Editing an antibody Fv against a Pseudomonas DUF6508 protein

A tryptophan flanked by two prolines, out on a loop, was the most distinctive residue of this site. It belonged to the target, a DUF6508 domain-containing protein from Pseudomonas, and the binder was an antibody Fv.

Target sequence: MGFLKRVKGLFAKPEVAAQAWPGPAEIDELLAYLPLLYPGGGAIRTSEVHGDNPWPVYVPVVTDFFAVLARDCWQDLGYSIEAGHVVRDDPARLDHADLAQLRSQLTYCCRGERFCDGHWRAMIEQGHVLRILQRLEQLR

Starting binder: VH: QVQLVQSGAEVKKPGSSVKVSCKASGYLFFFYDISWVRQAPGQGLEWIGGIDPLEADTNYNAKFQGRVTITVDKSTTTAYMELSSLRSEDTAVYFCARGKYHGGYYLMDVWGQGTTVTVSS VL: DIQMTQSPSSLSASVGDRVTITCKASQSISSYLAWYQQKPGKAPKFLIYAASTRFSGVPDRFSGSGSGTDFTLTISSLQPEDFATYFCQQVYDLPLTFGQGTKLEIK

The two are predicted to dock like this:
């Protein structure tokens, strides 16, 4: 168990009884990123190559996408990192995912960068974000 | 440029409150912590507390629990630290600093310029 | 609370000297130790994390070492701009705590 788990545990989240929920307008806003992140079906370059930081400097479309995901309607305060790993490692589980499950996976994609440099890049380039957005488009 | 810009110096009477602001720019505010640290004249650094602005979670040094409130305003990317029931020993420079998790470590890599709070009768 | 104790509290040195500052934790903190430089009237400047990893833009004359309870910051060839107060900080457990500082003055 690494430092991130110890420090995050000391900042433990309070239990929340009610959360905002994405409606059709919020879903459409998020889906507008599908062609922007995946022009022609392949992932864009997510970060600048020559930054001086020891961590990625993401391009604006990536930071804008995750800024949308930071809104309350997309944040699942009860998400499970372990469940996120299971679906990431078995993407066929997304074939039948409902909106609640997609929202949890988007939260997993969003929050991981804070604790693991390059998590956003991995989620976009490995196609996890792609599959979530494609399923979300099917549910619309 | 990543920047934290703090509000100006304050002179306060004992028993009053002070609220210091910390405006963040040049980075995605919600994905980094803001910590508050103070330094009494000629003294070392003392961590007051911090906030995770995405989850709105706070932690306070027990020394300040009950007198300090740390908040964020998401629309202005500004953090606030309010210290109440001020005493003369609260006279210090108050700093905000960005907290970054990297490689399993917590880095306070960017600091505000500091806000001098003077508490005198 | 984890106490961080620095020594010496102050020292005088000449340009070109090798300087060593120590920091001792009241319990093991593994490598969860950072170093800062602070000049008068300024905010602390981040130097080193993970006990030994220099932050971007920090000159290679600054090096850190140690693990567990005993840590060292070394400046291998002191420059005029290095006269400042140096602080260690543990980031192992809350509350985050700093050493009391070591003031480095020009001889």
């Amino acid at each position: 168990m690494g430092f991130l788990k110890r420090v995050k545990g000391l900042f433990a989240k309070p239990e929340v009884a009610a959360q905002a929920w994405p409606g059709p307008a919020e879903i459409d806003e998020l889906l507008a990123y599908l062609p922007l992140l995946y022009p022609g079906g392949g992932a864009i370059r997510t970060s600048e190559v020559h930054g001086d930081n020891p961590w990625p400097v993401y391009v604006p479309v990536v930071t804008d996408f995750f800024a949308v995901l930071a809104r309350d309607c997309w944040q699942d305060l009860g998400y499970s990192i372990e469940a996120g790993h299971v679906v990431r490692d078995d993407p066929a589980r997304l074939d039948h995912a409902d909106l609640a499950q997609l929202r949890s996976q988007l939260t997993y994609c969003c929050r991981g960068e804070r604790f693991c440099d390059g998590h956003w890049r991995a989620m976009i380039e490995q196609g996890h974000v792609l599959r979530i957005l494609q399923r979300l488009e099917q549910l619309r | 440029q990543v920047q934290l810009v703090q509000s100006g110096a304050e002179v306060k009477k004992p028993g009053s409150s002070v609220k210091v602001s910390c405006k963040a720019s040049g980075y995605l505010f919600f994905f980094y912590d803001i910590s508050w640290v103070r330094q009494a004249p000629g003294q070392g650094l003392e961590w007051i507390g911090g906030i995770d602005p995405l989850e709105a979670d706070t932690n306070y040094n027990a020394k300040f629990q009950g007198r300090v409130t740390i908040t964020v305003d998401k629309s202005t990317t500004t953090a606030y630290m309010e210290l109440s029931s001020l005493r003369s020993e609260d006279t210090a420079v108050y700093f905000c600093a960005r907290g970054k998790y990297h490689g399993g470590y917590y880095l306070m890599d960017v600091w505000g310029q500091g806000t001098t709070v003077t508490v005198s009768s | 609370d984890i106490q961080m104790t620095q020594s010496p509290s102050s020292l005088s040195a000449s340009v070109g000297d090798r300087v060593t500052i120590t920091c001792k934790a009241s319990q093991s903190i593994s490598s969860y130790l950072a170093w800062y430089q602070q000049k008068p009237g300024k905010a602390p400047k981040f130097l080193i994390y993970a006990a030994s990893t220099r932050f971007s833009g920090v000159p290679d004359r600054f090096s850190g070492s140690g693990s567990g309870t005993d840590f060292t910051l070394t400046i291998s060839s002191l420059q005029p701009e290095d006269f400042a107060t140096y602080f260690c900080q543990q980031v192992y457990d809350l509350p985050l705590t700093f050493g009391q500082g070591t003031k480095l003055e020009i001889k």

Every structure and ranking here came from prediction, with no affinity measured. Numbering runs sequentially along each chain, and binder residues are marked heavy or light. At the start, the tryptophan, target Trp55, lay against CDR-H3 and CDR-L2. Each variant was made from the current lead and compared with it.

We began with heavy Leu28Ser in CDR-H1 and heavy Asp57Gly in CDR-H2. The variant ranked higher and became the current lead. The leucine had rested on target Trp120, whereas serine only grazed it and Thr63, and glycine gave up the aspartate's contact with target Lys13. Lost contacts did not explain the gain, and neither edit could be credited alone.

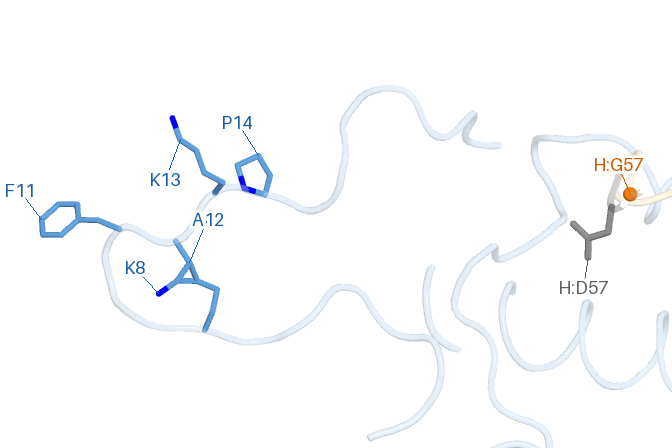
Heavy Asp57Gly near target Ala12 and Lys13, with the old residue in gray, the new in orange and the target in blue. The close-ups each come from a single predicted structure, whose polar contacts are dashed; some don't hold up in repeat predictions, and the text doesn't count them.

Heavy Tyr32Phe in CDR-H1, together with heavy Tyr101Phe in CDR-H3, was predicted to bind better, and both edits were kept. Each removed a hydroxyl and preserved a ring. Heavy Phe32 still only brushed target Trp55, while heavy Phe101 stayed against target Arg114 and Phe115 and also reached Val7. A less polar ring may have suited that largely hydrophobic patch, though the edits were not separated.

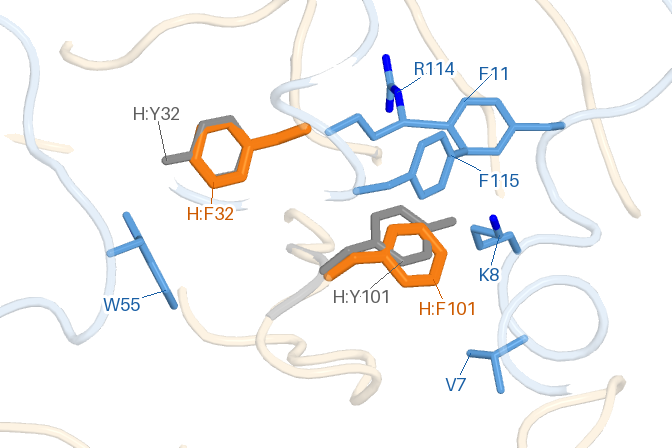
Heavy Tyr101Phe and Tyr32Phe with target Val7, Trp55, Arg114 and Phe115, the old binder overlaid on the new pose.

The variant pairing heavy Ser28Leu with heavy Lys100Arg in CDR-H3 ranked lower and was dropped. Leucine settled on target Thr63 and Trp120. Arginine kept the lysine's contact with target Trp55 and its salt bridge to Asp117, and added bonds to Glu113. Nearby, however, heavy Leu107 left target Trp55, and heavy Phe101 traded its packing against target Arg114 for a backbone hydrogen bond. The new bonds may not have repaid the lost packing.

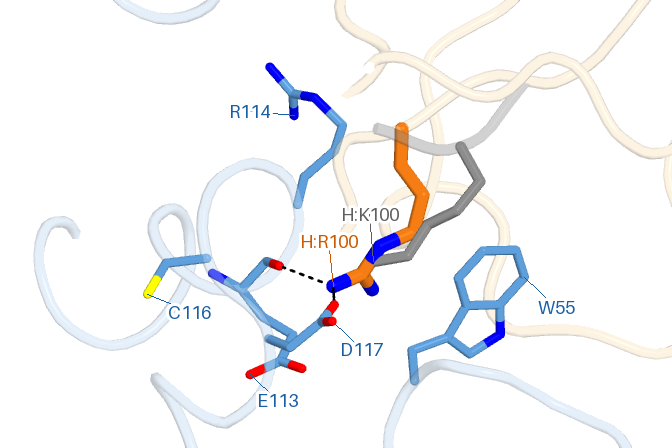
Heavy Lys100Arg among target Trp55, Glu113, Arg114 and Asp117.

With heavy Ser28Tyr and Ser35Val, both in CDR-H1, the Fv was less likely to bind, by the model, so the lead stood. Tyrosine reached beyond the serine to lie on target Phe66, Ala67 and Trp120, hydrogen bonding to the Phe66 backbone. Heavy Phe31 meanwhile lost target Phe66 and Cys110, suggesting that the two rings competed for space. Heavy position 35 had no lasting target contact either way, but an internal effect remained possible.

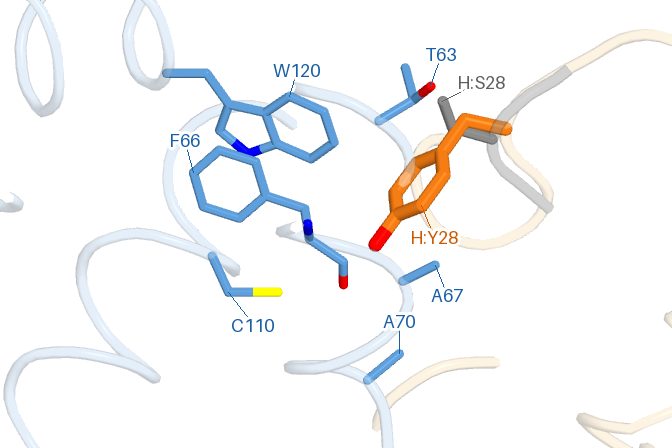
Heavy Ser28Tyr beside target Phe66, Ala67 and Trp120.

Heavy Asn59Ile, in CDR-H2, ranked about level and was not kept. Asparagine had touched target Leu10, and isoleucine covered Phe11 as well, a reasonable hydrophobic match. Elsewhere, target Phe3 exchanged light Tyr32 for light Leu94. None of this added up to an advantage.

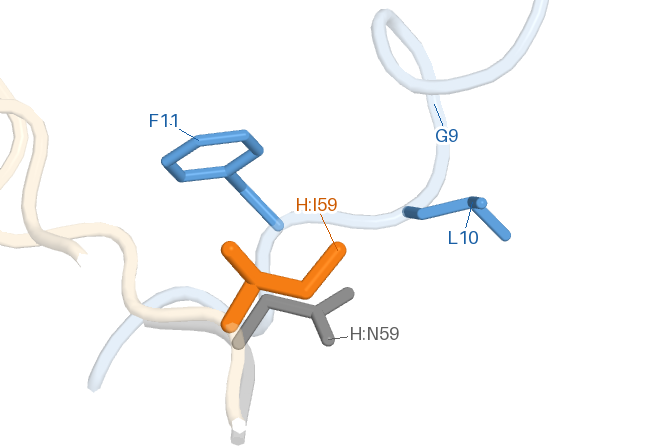
Heavy Asn59Ile next to target Gly9, Leu10 and Phe11.

In the same loop, heavy Asp52Tyr and Thr58Glu left predicted binding about unchanged, and the lead stayed. Tyrosine lay against target Phe11 and Arg114 as the aspartate had, but without the salt bridge to Arg114. Heavy position 58 remained peripheral. New contacts from heavy Phe30 and Phe32 may have offset the missing bridge.

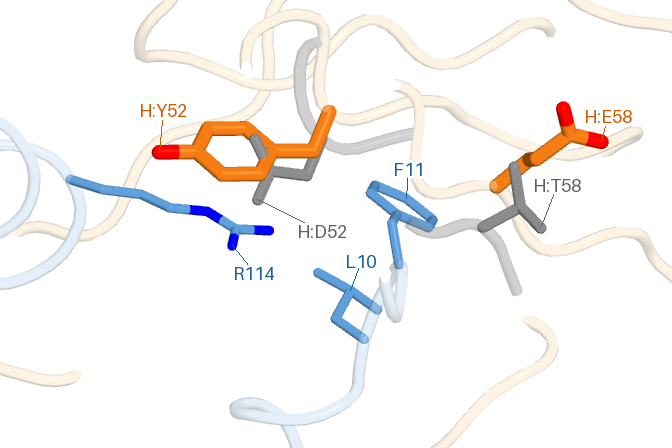
Heavy Asp52Tyr and Thr58Glu with target Leu10, Phe11 and Arg114.

Next came heavy Ser28Leu with heavy Pro53Val in CDR-H2, which ranked about the same and was set aside. Leucine again rested on target Thr63 and Trp120. Valine, like the proline, made no persistent target contact, and heavy Leu107 and Asp109 came away from target Trp55. Leucine at heavy position 28 therefore seemed tolerable, at least in this pairing.

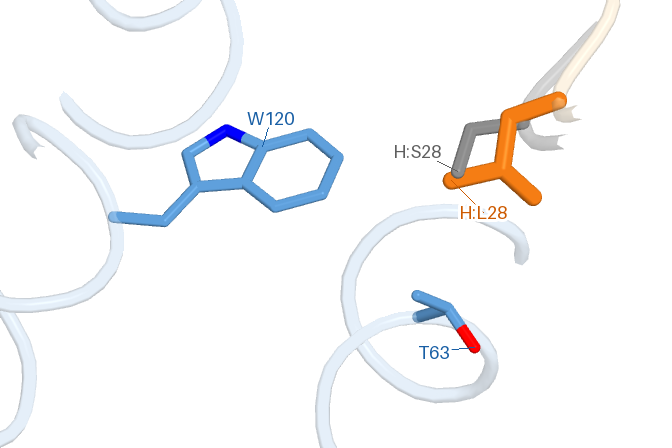
Heavy Ser28Leu facing target Thr63 and Trp120.

Heavy Phe31Tyr in CDR-H1 and heavy Gly104Phe in CDR-H3 gave a variant about as likely to bind, by the model, and neither was adopted. Tyrosine kept the ring's contacts with target Phe66, Cys110 and Trp120 and added a hydrogen bond to the Phe66 backbone. Heavy Phe104 reached target Phe3, but light Tyr32 lost that residue and light Tyr92 lost its packing against target Arg6. Gains and losses perhaps cancelled.

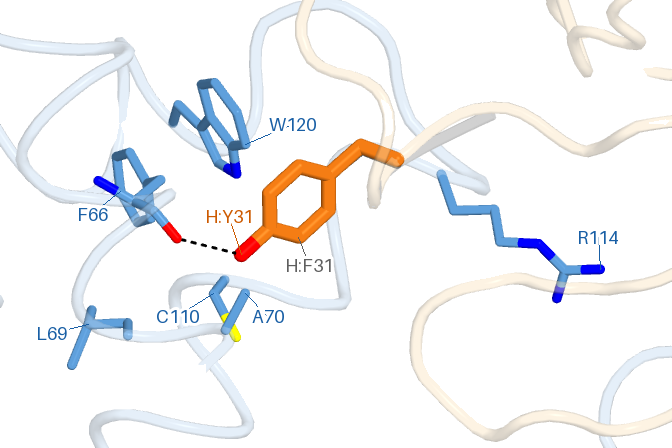
Heavy Phe31Tyr near target Phe66, Cys110 and Trp120.

On its own, heavy Lys100Arg was predicted to bind worse, so lysine stayed. Arginine retained target Trp55 and Asp117, spread onto Glu113 and Arg114, and hydrogen bonded to the Glu113 backbone. Once more heavy Phe101 lost its packing against target Arg114, and heavy Asp52 left target Phe11. The charge was unchanged, so the bulkier guanidinium group probably disturbed its neighbours. That could also account for the earlier decline alongside heavy Ser28Leu.

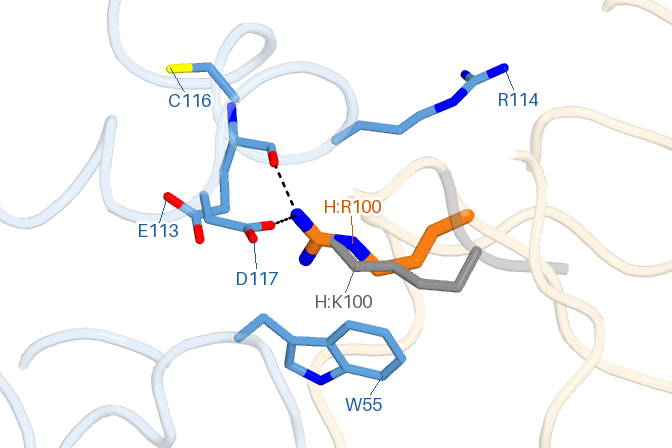
Heavy Lys100Arg with target Trp55, Glu113, Arg114 and Asp117.

Light Tyr32Met, in CDR-L1, made no real difference to the ranking and was not retained. Methionine lay against target Phe3 just as tyrosine had, suggesting that this contact did not require an aromatic ring.

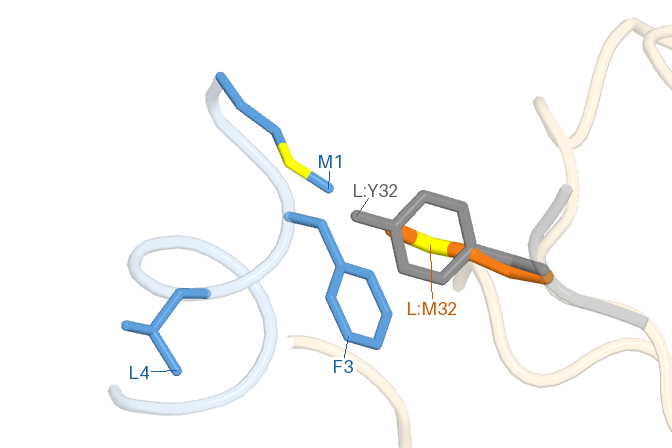
Light Tyr32Met beside target Met1, Phe3 and Leu4.

Heavy Phe31Lys ranked higher and became the current lead. The phenylalanine had faced target Phe66, Cys110 and Trp120. Lysine turned to a different patch, lying along target Trp55 and Tyr58, hydrogen bonding to the Pro56 backbone and forming a salt bridge with Glu113. Its neighbours settled too, with heavy Ser28 hydrogen bonding to target Thr63 and heavy Phe30 meeting target Ala67. Lysine plausibly fitted because its hydrocarbon stem could lie on aromatic rings while its charged tip reached an acid, a combination neither phenylalanine nor tyrosine offered.

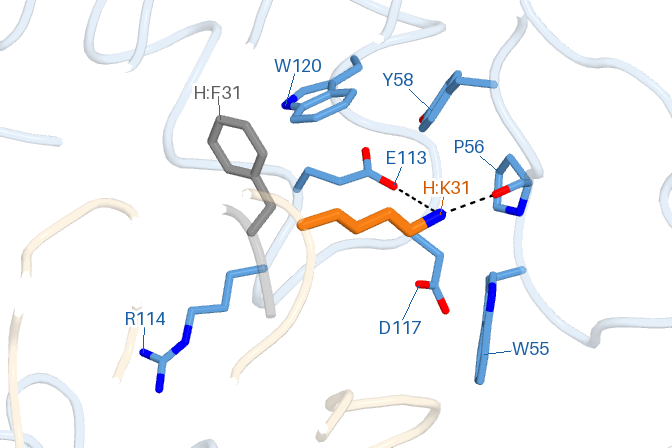
Heavy Phe31Lys among target Trp55, Pro56, Tyr58 and Glu113.

With light Asp93Thr, in CDR-L3, the Fv was predicted to bind about equally well, and the lead was unchanged. Aspartate had only skimmed target Phe3, and threonine made no consistent contact, as might be expected of a position on the rim.

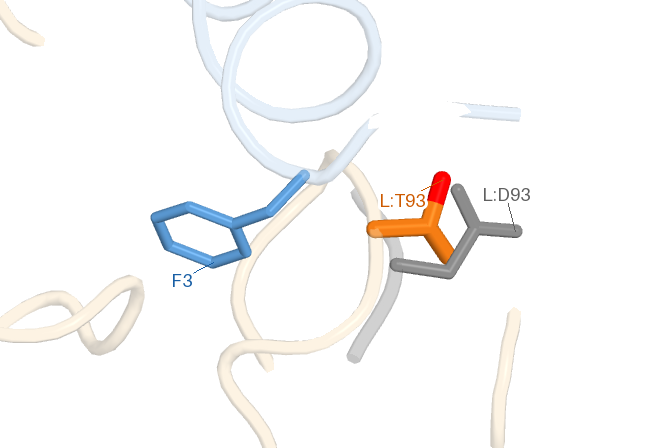
Light Asp93Thr near target Phe3.

The variant combining heavy His102Ile in CDR-H3 with light Ser56His in CDR-L2 ranked far lower and was discarded. Isoleucine still lay on target Pro54 and Trp55 but could not make the histidine's hydrogen bond to Asp117. Light His56 preserved the serine's bond to the backbone of target Asp52 and added contact with Pro54. Heavy Lys31 gained a salt bridge to target Asp117 but left Tyr58, and CDR-H2 lost bonds to target Ala12 and Lys13. The missing histidine bond was a plausible cause, though the light-chain edit could not be cleared.

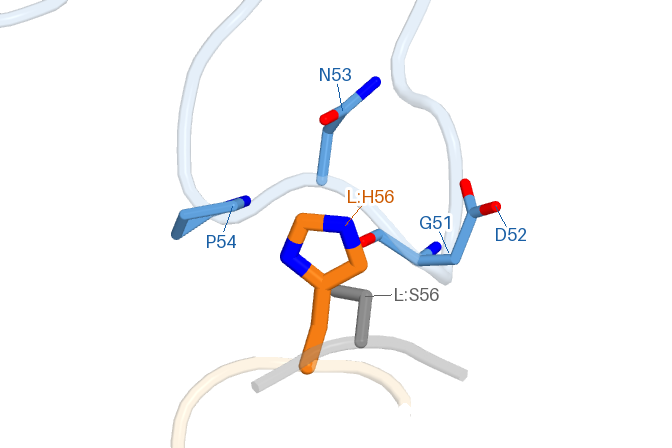
Light Ser56His alongside target Gly51, Asp52, Asn53 and Pro54.

Heavy Phe101Tyr, with light Leu94Ile in CDR-L3, ranked on a par with the current lead and was not carried forward. Tyrosine kept target Leu4 and Arg114, hydrogen bonded to the latter, and exchanged Phe115 for Phe3. Isoleucine added target Phe3 and Val7 to the leucine's contact with Leu10. Either ring thus seemed acceptable at heavy position 101, a caution against crediting the earlier gain to that hydroxyl's removal.

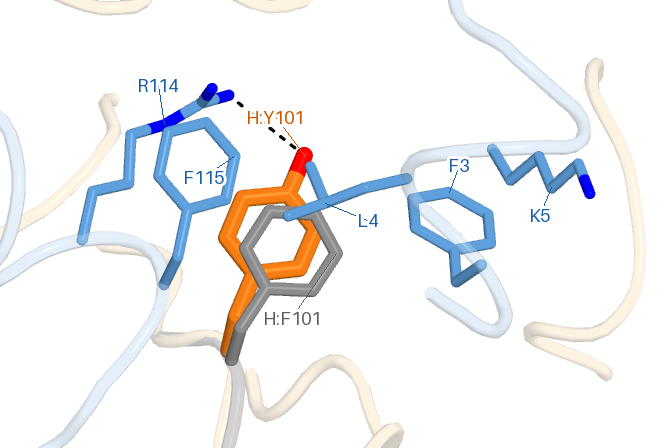
Heavy Phe101Tyr with target Phe3, Leu4, Arg114 and Phe115.

The best design overall carried heavy Leu28Ser, Phe31Lys, Tyr32Phe, Asp57Gly and Tyr101Phe, with the light chain unchanged. It ranked far higher than the start, and its interface was predicted with confidence.

Final binder: VH: QVQLVQSGAEVKKPGSSVKVSCKASGYSFFKFDISWVRQAPGQGLEWIGGIDPLEAGTNYNAKFQGRVTITVDKSTTTAYMELSSLRSEDTAVYFCARGKFHGGYYLMDVWGQGTTVTVSS VL: DIQMTQSPSSLSASVGDRVTITCKASQSISSYLAWYQQKPGKAPKFLIYAASTRFSGVPDRFSGSGSGTDFTLTISSLQPEDFATYFCQQVYDLPLTFGQGTKLEIK

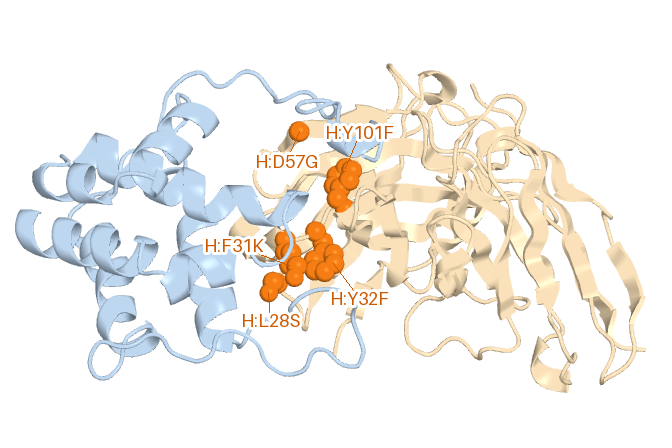
The whole final complex, with the target in pale blue, the binder in pale orange and the side chains that differ from the start as orange spheres.

So what did this target want? The predictions favored surrounding target Trp55 with side chains that could also reach the nearby acids: heavy Lys31 for target Glu113, and heavy Lys100 and His102 for target Asp117. Heavy Phe32, heavy Leu107 and light Phe55 added hydrophobic cover. Acidic residues answered the target's basic ones, with heavy Asp33 and Asp52 at Arg114 and heavy Glu55 at Lys13 and Arg111, although heavy Asp52 appeared replaceable. The favored designs also had an aromatic ring at heavy position 101, against target Arg114, and small residues at heavy positions 28 and 57.

The predictions argued against arginine at heavy position 100. Less certainly, because the edits came in pairs, they disfavored heavy Tyr28 with Val35, and heavy Ile102 with light His56. Extra contact from a larger side chain tended to bring no predicted benefit when its neighbours lost theirs.